The target is the transcription elongation factor GreAB from Shewanella, or possibly one domain of it.

Target sequence: MPTKAQLMQQLQAMLSVQRQTALDAAQVAHNDATNEQSVAETQYDTIGLEAAYLAHGQSQRVADIDAILQQLASLLLRDFSSDDNIALTAIITLEGGMTCWLLPACGGYKLSNDNIIVITPQSPLGKKLDGAMVNDTLDDGRKIISIS

Starting binder: SEREEFRKIKKEIIEFFKELKKKFKEGKITEEEAFKEFDKFYKKINKKLKSERLKRIAFLFYVYYKFELQDFIRELIYN

Modelled complex:
């Protein structure tokens, strides 16, 4: 199994790809809007106005991803033993084989060839796991098998 | 006209996205199926478009709504 440092690097790389996708989309609309013909059409053109709206959404996406990257960069990755309560940065395996990583952001990201899924403490499963211990049984019947 | 084609495509995308979210929320499709259906829909729309400008706009819609779908699913299940 990859180390937490290796998993964090993978997560950051995935976010960087998504950031670049959003940035490229914003630049496409900008290039179209700054064309001399496109500028004139934008003043009277609903297509150009829609492009500008969509580009603004992508610029906001870039900013949101940058905030997440900054948050992850400052995160202290802890090692956990079976005597510890589950808390942020714990990797948990549940009965049935699900492995998840409790992080303050990026719920839904899948790591290590989709073998590990990120969840947040605010998610339905994250609320049940936060503060629990190995060998506790969740209200859906799954037992907490391991922590790391 | 290009304006009429744009109006039609925008409506079609918005209606498809609304229906896709509904299917997912109702459990009729999985997360993987939702993204596959969305990608298939975009390819279909892109093939229908005659104008390079409209193809660029369709790409902007695709990126925007793909992120929106990701957010919708993540907020519902994982966040």
């Amino acid at each position: 199994m990859p180390t937490k440092a290796q998993l964090m690097q993978q997560l950051q790389a995935m976010l960087s790809v998504q950031r670049q996708t959003a940035l490229d989309a914003a630049q496409v609309a900008h290039n179209d809007a700054t064309n001399e013909q496109s500028v004139a059409e934008t003043q009277y053109d609903t297509i150009g106005l829609e492009a500008a709206y969509l580009a603004h959404g992508q610029s906001q996406r870039v900013a949101d991803i940058d905030a997440i990257l900054q948050q992850l960069a400052s995160l202290l990755l802890r090692d956990f033993s079976s005597d510890d309560n589950i808390a942020l940065t714990a990797i948990i395996t549940l009965e049935g084989g699900m492995t998840c990583w409790l992080l303050p952001a990026c719920g839904g990201y899948k790591l290590s060839n989709d073998n590990i899924i990120v969840i947040t403490p605010q998610s339905p499963l994250g609320k049940k796991l936060d503060g629990a211990m190995v060998n506790d049984t969740l209200d859906d019947g799954r037992k907490i098998i391991s922590i790391s | 006209s290009e304006r009429e084609e744009f109006r039609k495509i925008k409506k079609e995308i918005i209606e498809f996205f609304k229906e896709l979210k509904k299917k997912f929320k109702e459990g009729k499709i999985t997360e993987e199926e939702a993204f596959k259906e969305f990608d298939k829909f975009y390819k279909k729309i892109n093939k229908k478009l005659k104008s390079e400008r409209l193809k660029r706009i369709a790409f902007l819609f695709y990126v925007y709504y793909k992120f929106e779908l990701q957010d919708f699913i993540r907020e519902l299940i994982y966040n």

All structures here are computer models, and every effect on binding is a prediction from assessing the modelled interfaces, not a measurement.

The first variant swaps F to E at position 67, in the binder's third helix, where the ring lies against the target's Q18, A22, Q58 and R61. The result is a predicted loss. The glutamate finds reasonable partners, forming a hydrogen bond to Q58 and a salt bridge with R61, but it no longer reaches Q18 or A22. Those polar bonds apparently cannot replace the surface that a broad, nonpolar ring covers.

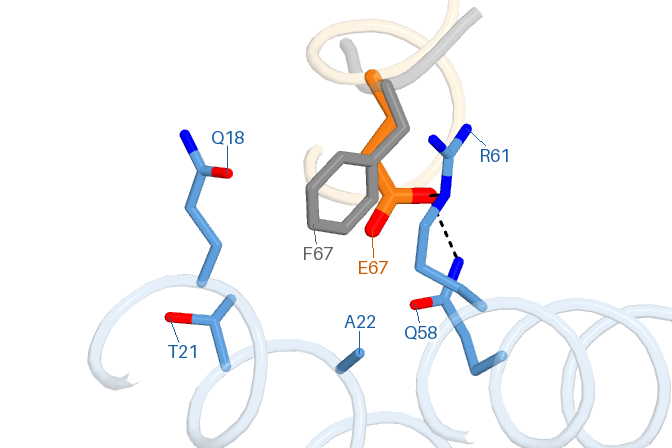
F to E at binder position 67 beside the target's Q18, T21, A22, Q58 and R61, with the old side chain in gray, the new one in orange and target residues in blue. In every panel, a dashed line is a polar contact in that particular model; the description keeps to bonds found in a majority of the models.

Again from the starting binder, the next swap is Y to F at position 64, on the same helix, where the tyrosine rests on the target's L54. This variant is predicted to bind more tightly, and it becomes the working design. The phenylalanine keeps the same partner, so the contacts alone don't explain the gain. Possibly a ring without a hydroxyl is easier to bury beside a leucine, since it has no polar group to strip of water.

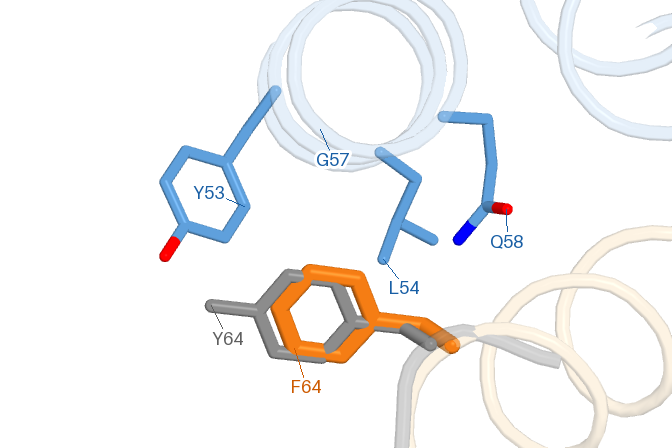
Y to F at binder position 64, with the target's Y53, L54, G57 and Q58.

On the binder's second helix, E31 forms a salt bridge with the target's K110. Swapping E to K at position 31 brings a large predicted loss. The lysine holds no steady contact with the target, and the binder's neighbouring E32 ends up near the like-charged target D114. The likely trouble is that an attraction to K110 is gone, with a positive charge in its place.

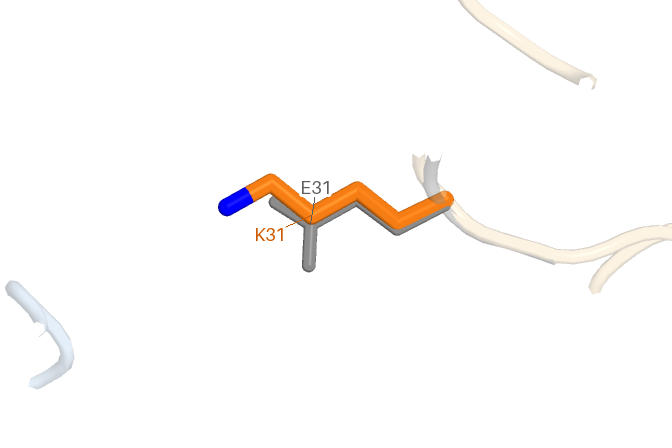
E to K at binder position 31, with the old binder laid onto the new pose and no target residue near enough to draw.

Back on the third helix, L to K at position 60 replaces a leucine nestled among the target's A25, V28, A29 and L54. The variant comes out far behind in the prediction. The lysine keeps most of those neighbours and forms a salt bridge with target D32, but it loses A25, and the binder's R53 gives up its own bridge to D32. So the new ion pair merely displaces an old one, while probably imposing the cost of a charge in a greasy patch.

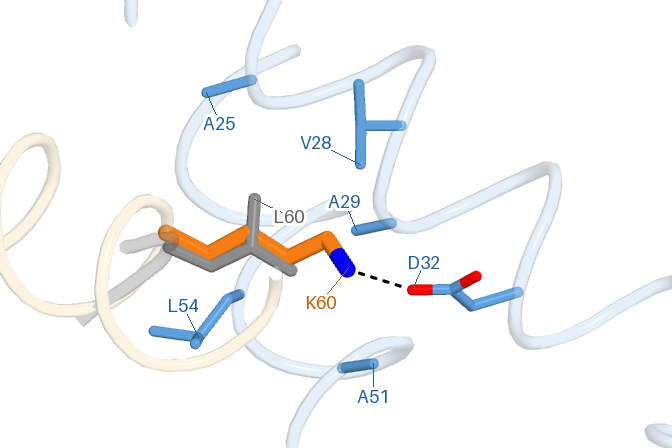
L to K at binder position 60, with the target's A25, V28, A29, D32, A51 and L54.

Another variant takes E to Y at position 31, again replacing the salt-bridge partner of target K110. It is predicted to bind much more weakly. The tyrosine makes no lasting contact, and elsewhere the binder's E68 loses its bridge to target R61. Since a neutral ring fares badly just as lysine does, repulsion cannot be the whole story at this position. The shared cause is more likely the missing carboxylate.

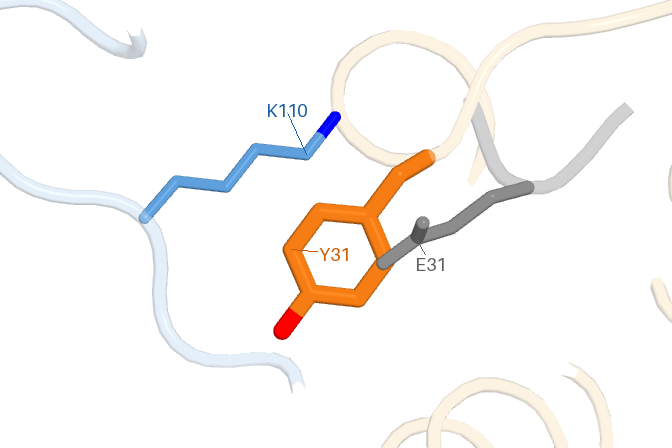
E to Y at binder position 31, with the target's K110.

The binder's R53, on the third helix, lies along the target's D32, E36 and I47 and forms salt bridges with D32 and D45. The swap of R to N at position 53 is predicted to be harmful. Asparagine has no stable hold on the target, and although the binder's R3 picks up a bridge to D45, its I57 slips off I47. A short, neutral side chain seems to lack both the reach and the charge for this acidic stretch.

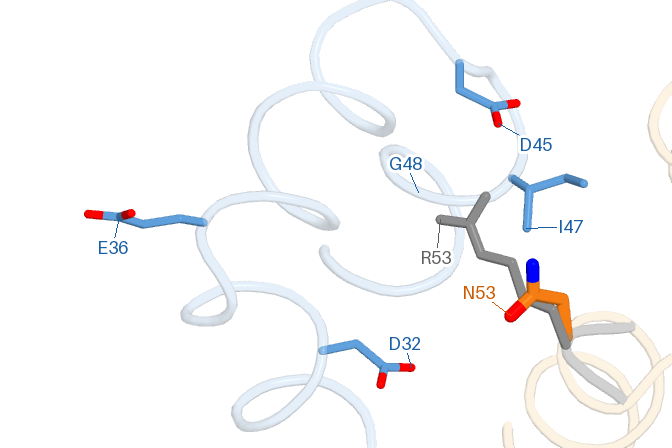
R to N at binder position 53, with the target's D32, E36, D45, I47 and G48.

Further along that helix, D to S at position 71 changes a residue that pairs with the target's R61. The prediction shows a large loss. Serine makes no consistent target contact. The binder's F64 now touches R61 and hydrogen-bonds to it through the backbone, while the binder's Q70 loses its hydrogen bond to target Q18. I read this as a sign that the aspartate's charge holds R61 in a way that a small hydroxyl cannot.

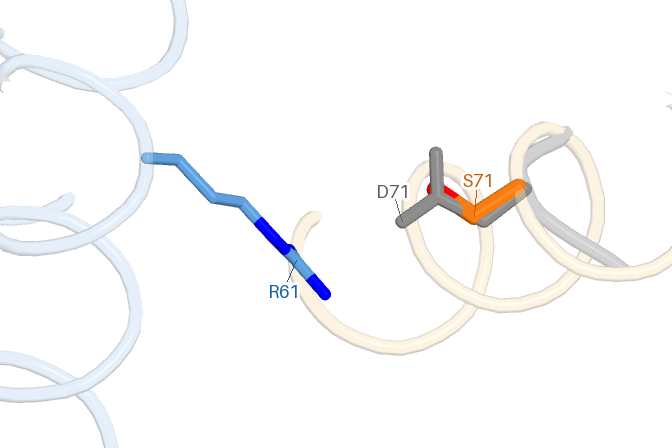
D to S at binder position 71, with the target's R61.

Next door, Q to L at position 70 exchanges the glutamine that hydrogen-bonds to target Q18. This one comes out behind in the prediction. Leucine only grazes Q18, and the binder's R74 and N79 lose some contact with the target's G108 and G107, respectively. With no amide, leucine cannot make the hydrogen bond, and it seems to find little nonpolar surface in return.

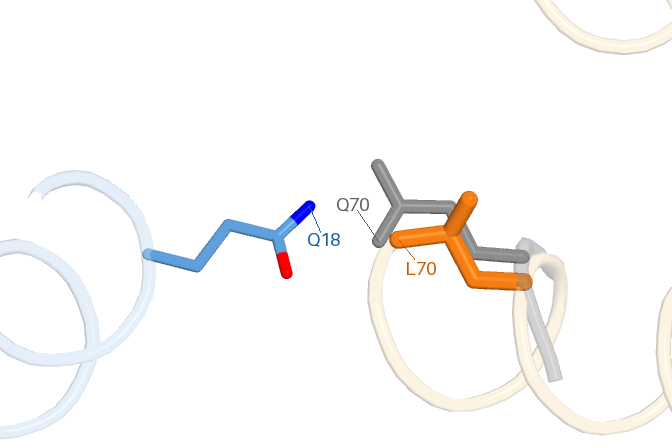
Q to L at binder position 70, with the target's Q18.

The swap of R to I at position 53 returns to the arginine that bridges target D32 and D45 and lies against E36 and I47. Weaker binding is predicted. Isoleucine touches only the target's E41, and the binder's E2 comes away from I47. A polar replacement and a nonpolar one both forfeit the salt bridges, which suggests that a long, positive side chain is what this site rewards.

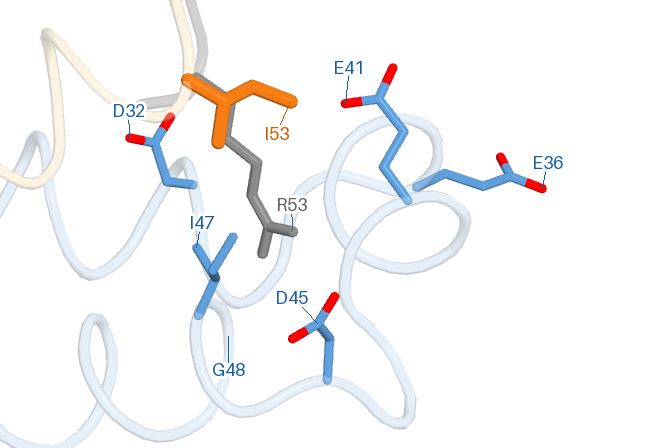
R to I at binder position 53, with the target's D32, E36, E41, D45, I47 and G48.

Like D71, the binder's E68 forms a salt bridge with target R61. Swapping E to Q at position 68 is predicted to be harmless, though no improvement, so the working design keeps its glutamate. The glutamine hardly reaches R61. Evidently two salt bridges to the same arginine need not be worth the same, and D71 may supply most of the useful attraction.

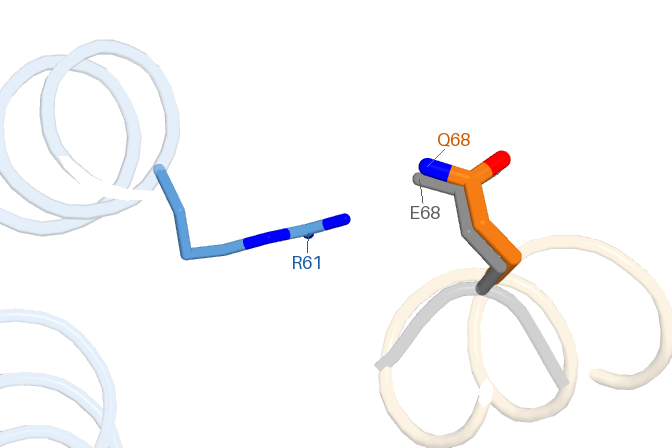
E to Q at binder position 68, with the target's R61.

Near the start of the binder's first helix, R to N at position 3 alters a residue that only brushes the target's Y44, T46 and I47. Predicted binding is essentially unchanged, and the swap is not kept. The asparagine stays in faint contact with T46 and I47. This position probably sits too far out on the rim to contribute much.

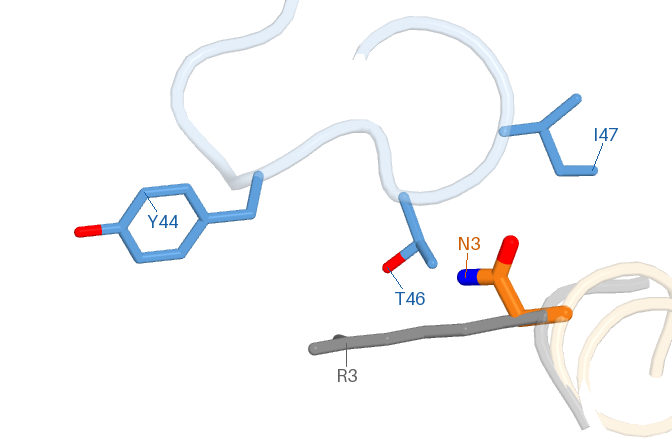
R to N at binder position 3, with the target's Y44, T46 and I47.

In the middle of the third helix, V to I at position 63 lengthens a side chain that sits against target A25. This gives a predicted gain, and I63 joins F64 in the working design. The isoleucine reaches target T21, and the binder's F67 makes contact with Q58, although its L60 leaves L54 and its Q70 loses the bond to Q18. With contacts both won and lost the cause is uncertain, but one extra carbon may fill the space against the target helix more snugly.

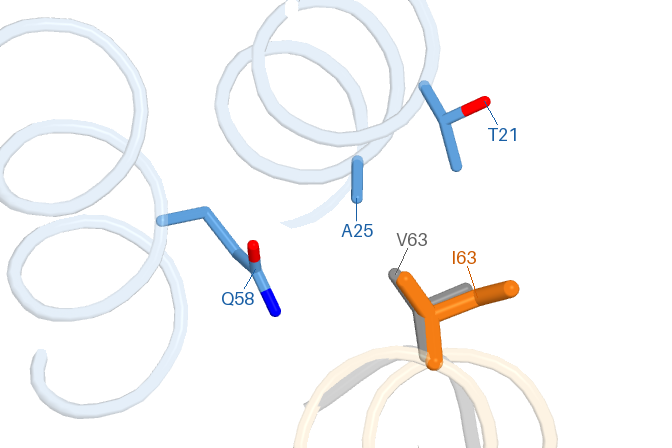
V to I at binder position 63, with the target's T21, A25 and Q58.

The binder's I57, also on the third helix, touches the target's I47. With I to M at position 57, the variant comes out ahead in the prediction and takes over as the working design. Methionine keeps I47 and also lies against E50 and A51. Its longer, unbranched chain can probably bend along this surface where the stiffer isoleucine falls short, and it remains nonpolar.

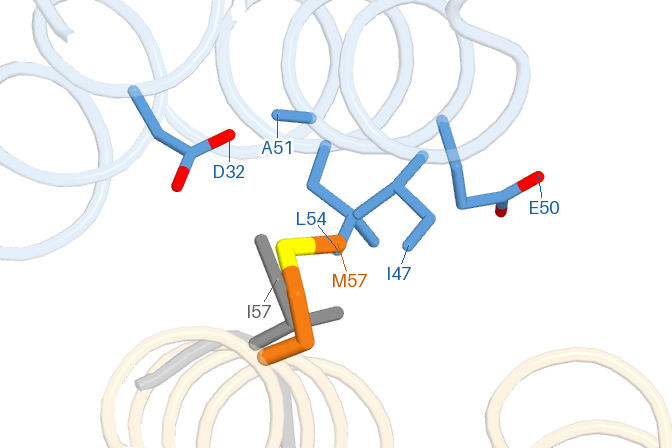
I to M at binder position 57, with the target's D32, I47, E50, A51 and L54.

In this working design, the binder's I63 contacts both T21 and A25 of the target. The swap of I to Y at position 63 is predicted to be very harmful. Tyrosine keeps T21 but loses A25, and the binder's R56 comes off target V28, although L60 regains L54. Taken with valine and isoleucine, this suggests a space that accepts a medium aliphatic side chain but cannot seat a large, flat ring.

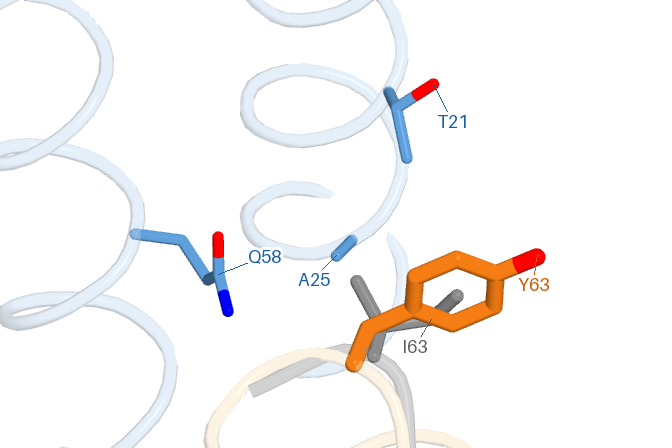
I to Y at binder position 63, with the target's T21, A25 and Q58.

A turn along the helix, F to S at position 67 replaces the ring that now spans the target's Q18, T21, A22, Q58 and R61. The variant is predicted to bind more weakly. Serine retains only R61, and the binder's R74 loses its contact with target G107. As with glutamate, a smaller polar residue leaves much of the patch uncovered, which is the likely reason in both cases.

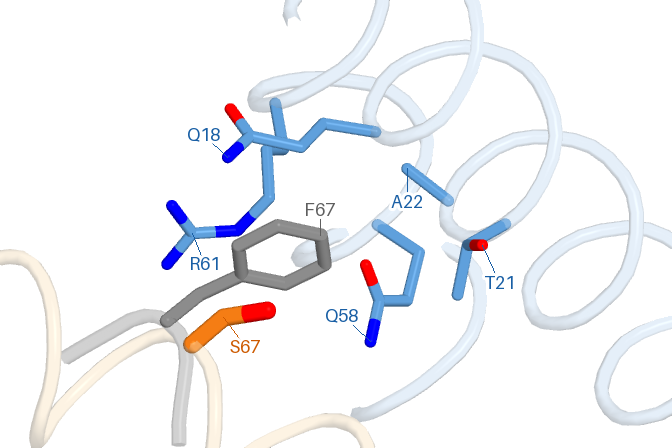
F to S at binder position 67, with the target's Q18, T21, A22, Q58 and R61.

The swap of R to N at position 3 comes up again, this time in a working design where the arginine hydrogen-bonds to the backbone of target Y44. The prediction is about level, and the arginine stays. Asparagine loses that bond and just skims I47, while the binder's F6 gains a contact with target T46. A hydrogen bond at the edge of the site seems to be worth little, perhaps because water can replace it.

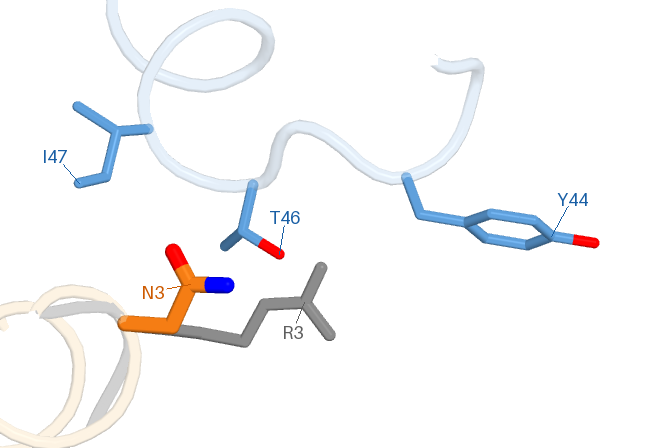
R to N at binder position 3, with the target's Y44, T46 and I47.

The best design overall carries Y to F at position 64, V to I at position 63 and I to M at position 57. It comes out far ahead of the starting binder in the prediction, and its interface is modelled with confidence.

Final binder: SEREEFRKIKKEIIEFFKELKKKFKEGKITEEEAFKEFDKFYKKINKKLKSERLKRMAFLFYIFYKFELQDFIRELIYN

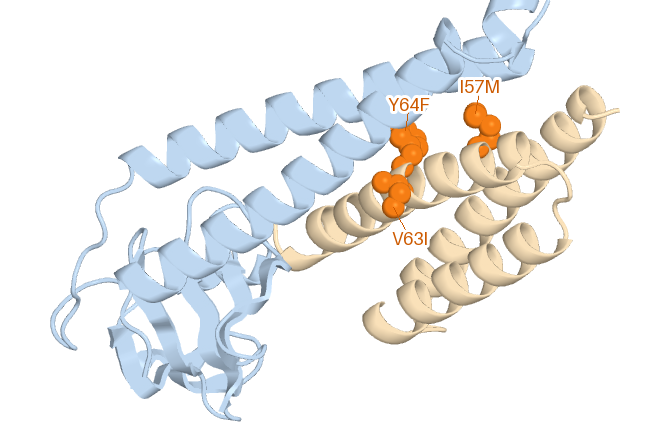
The whole final complex, with the target in pale blue, the binder in pale orange and the side chains that differ from the start as orange spheres.

Against this target, the predictions favor a binder whose third helix presents a closely fitted nonpolar face. That means a flexible methionine at 57 for the target's I47, E50 and A51, leucine at 60 for A25, V28 and A29, and isoleucine at 63 for T21 and A25. It also means phenylalanine at 64 for L54, and another at 67 to cover the patch between Q18 and R61.

Around that face, they favor matched charges: arginine at 53 for the target's D32 and D45, glutamate at 31 for K110, and aspartate at 71 for R61. Glutamine is preferred to leucine at 70, while positions 3 and 68 tolerate a neutral amide. The binder's F6, K10, R56, F61, R74, Y78 and N79 also touch the target but are never varied, so their preferences remain open. The things to avoid are a charge at 60, a bulky ring at 63, a smaller polar residue at 67, and any swap that gives up the salt bridges at 31, 53 or 71.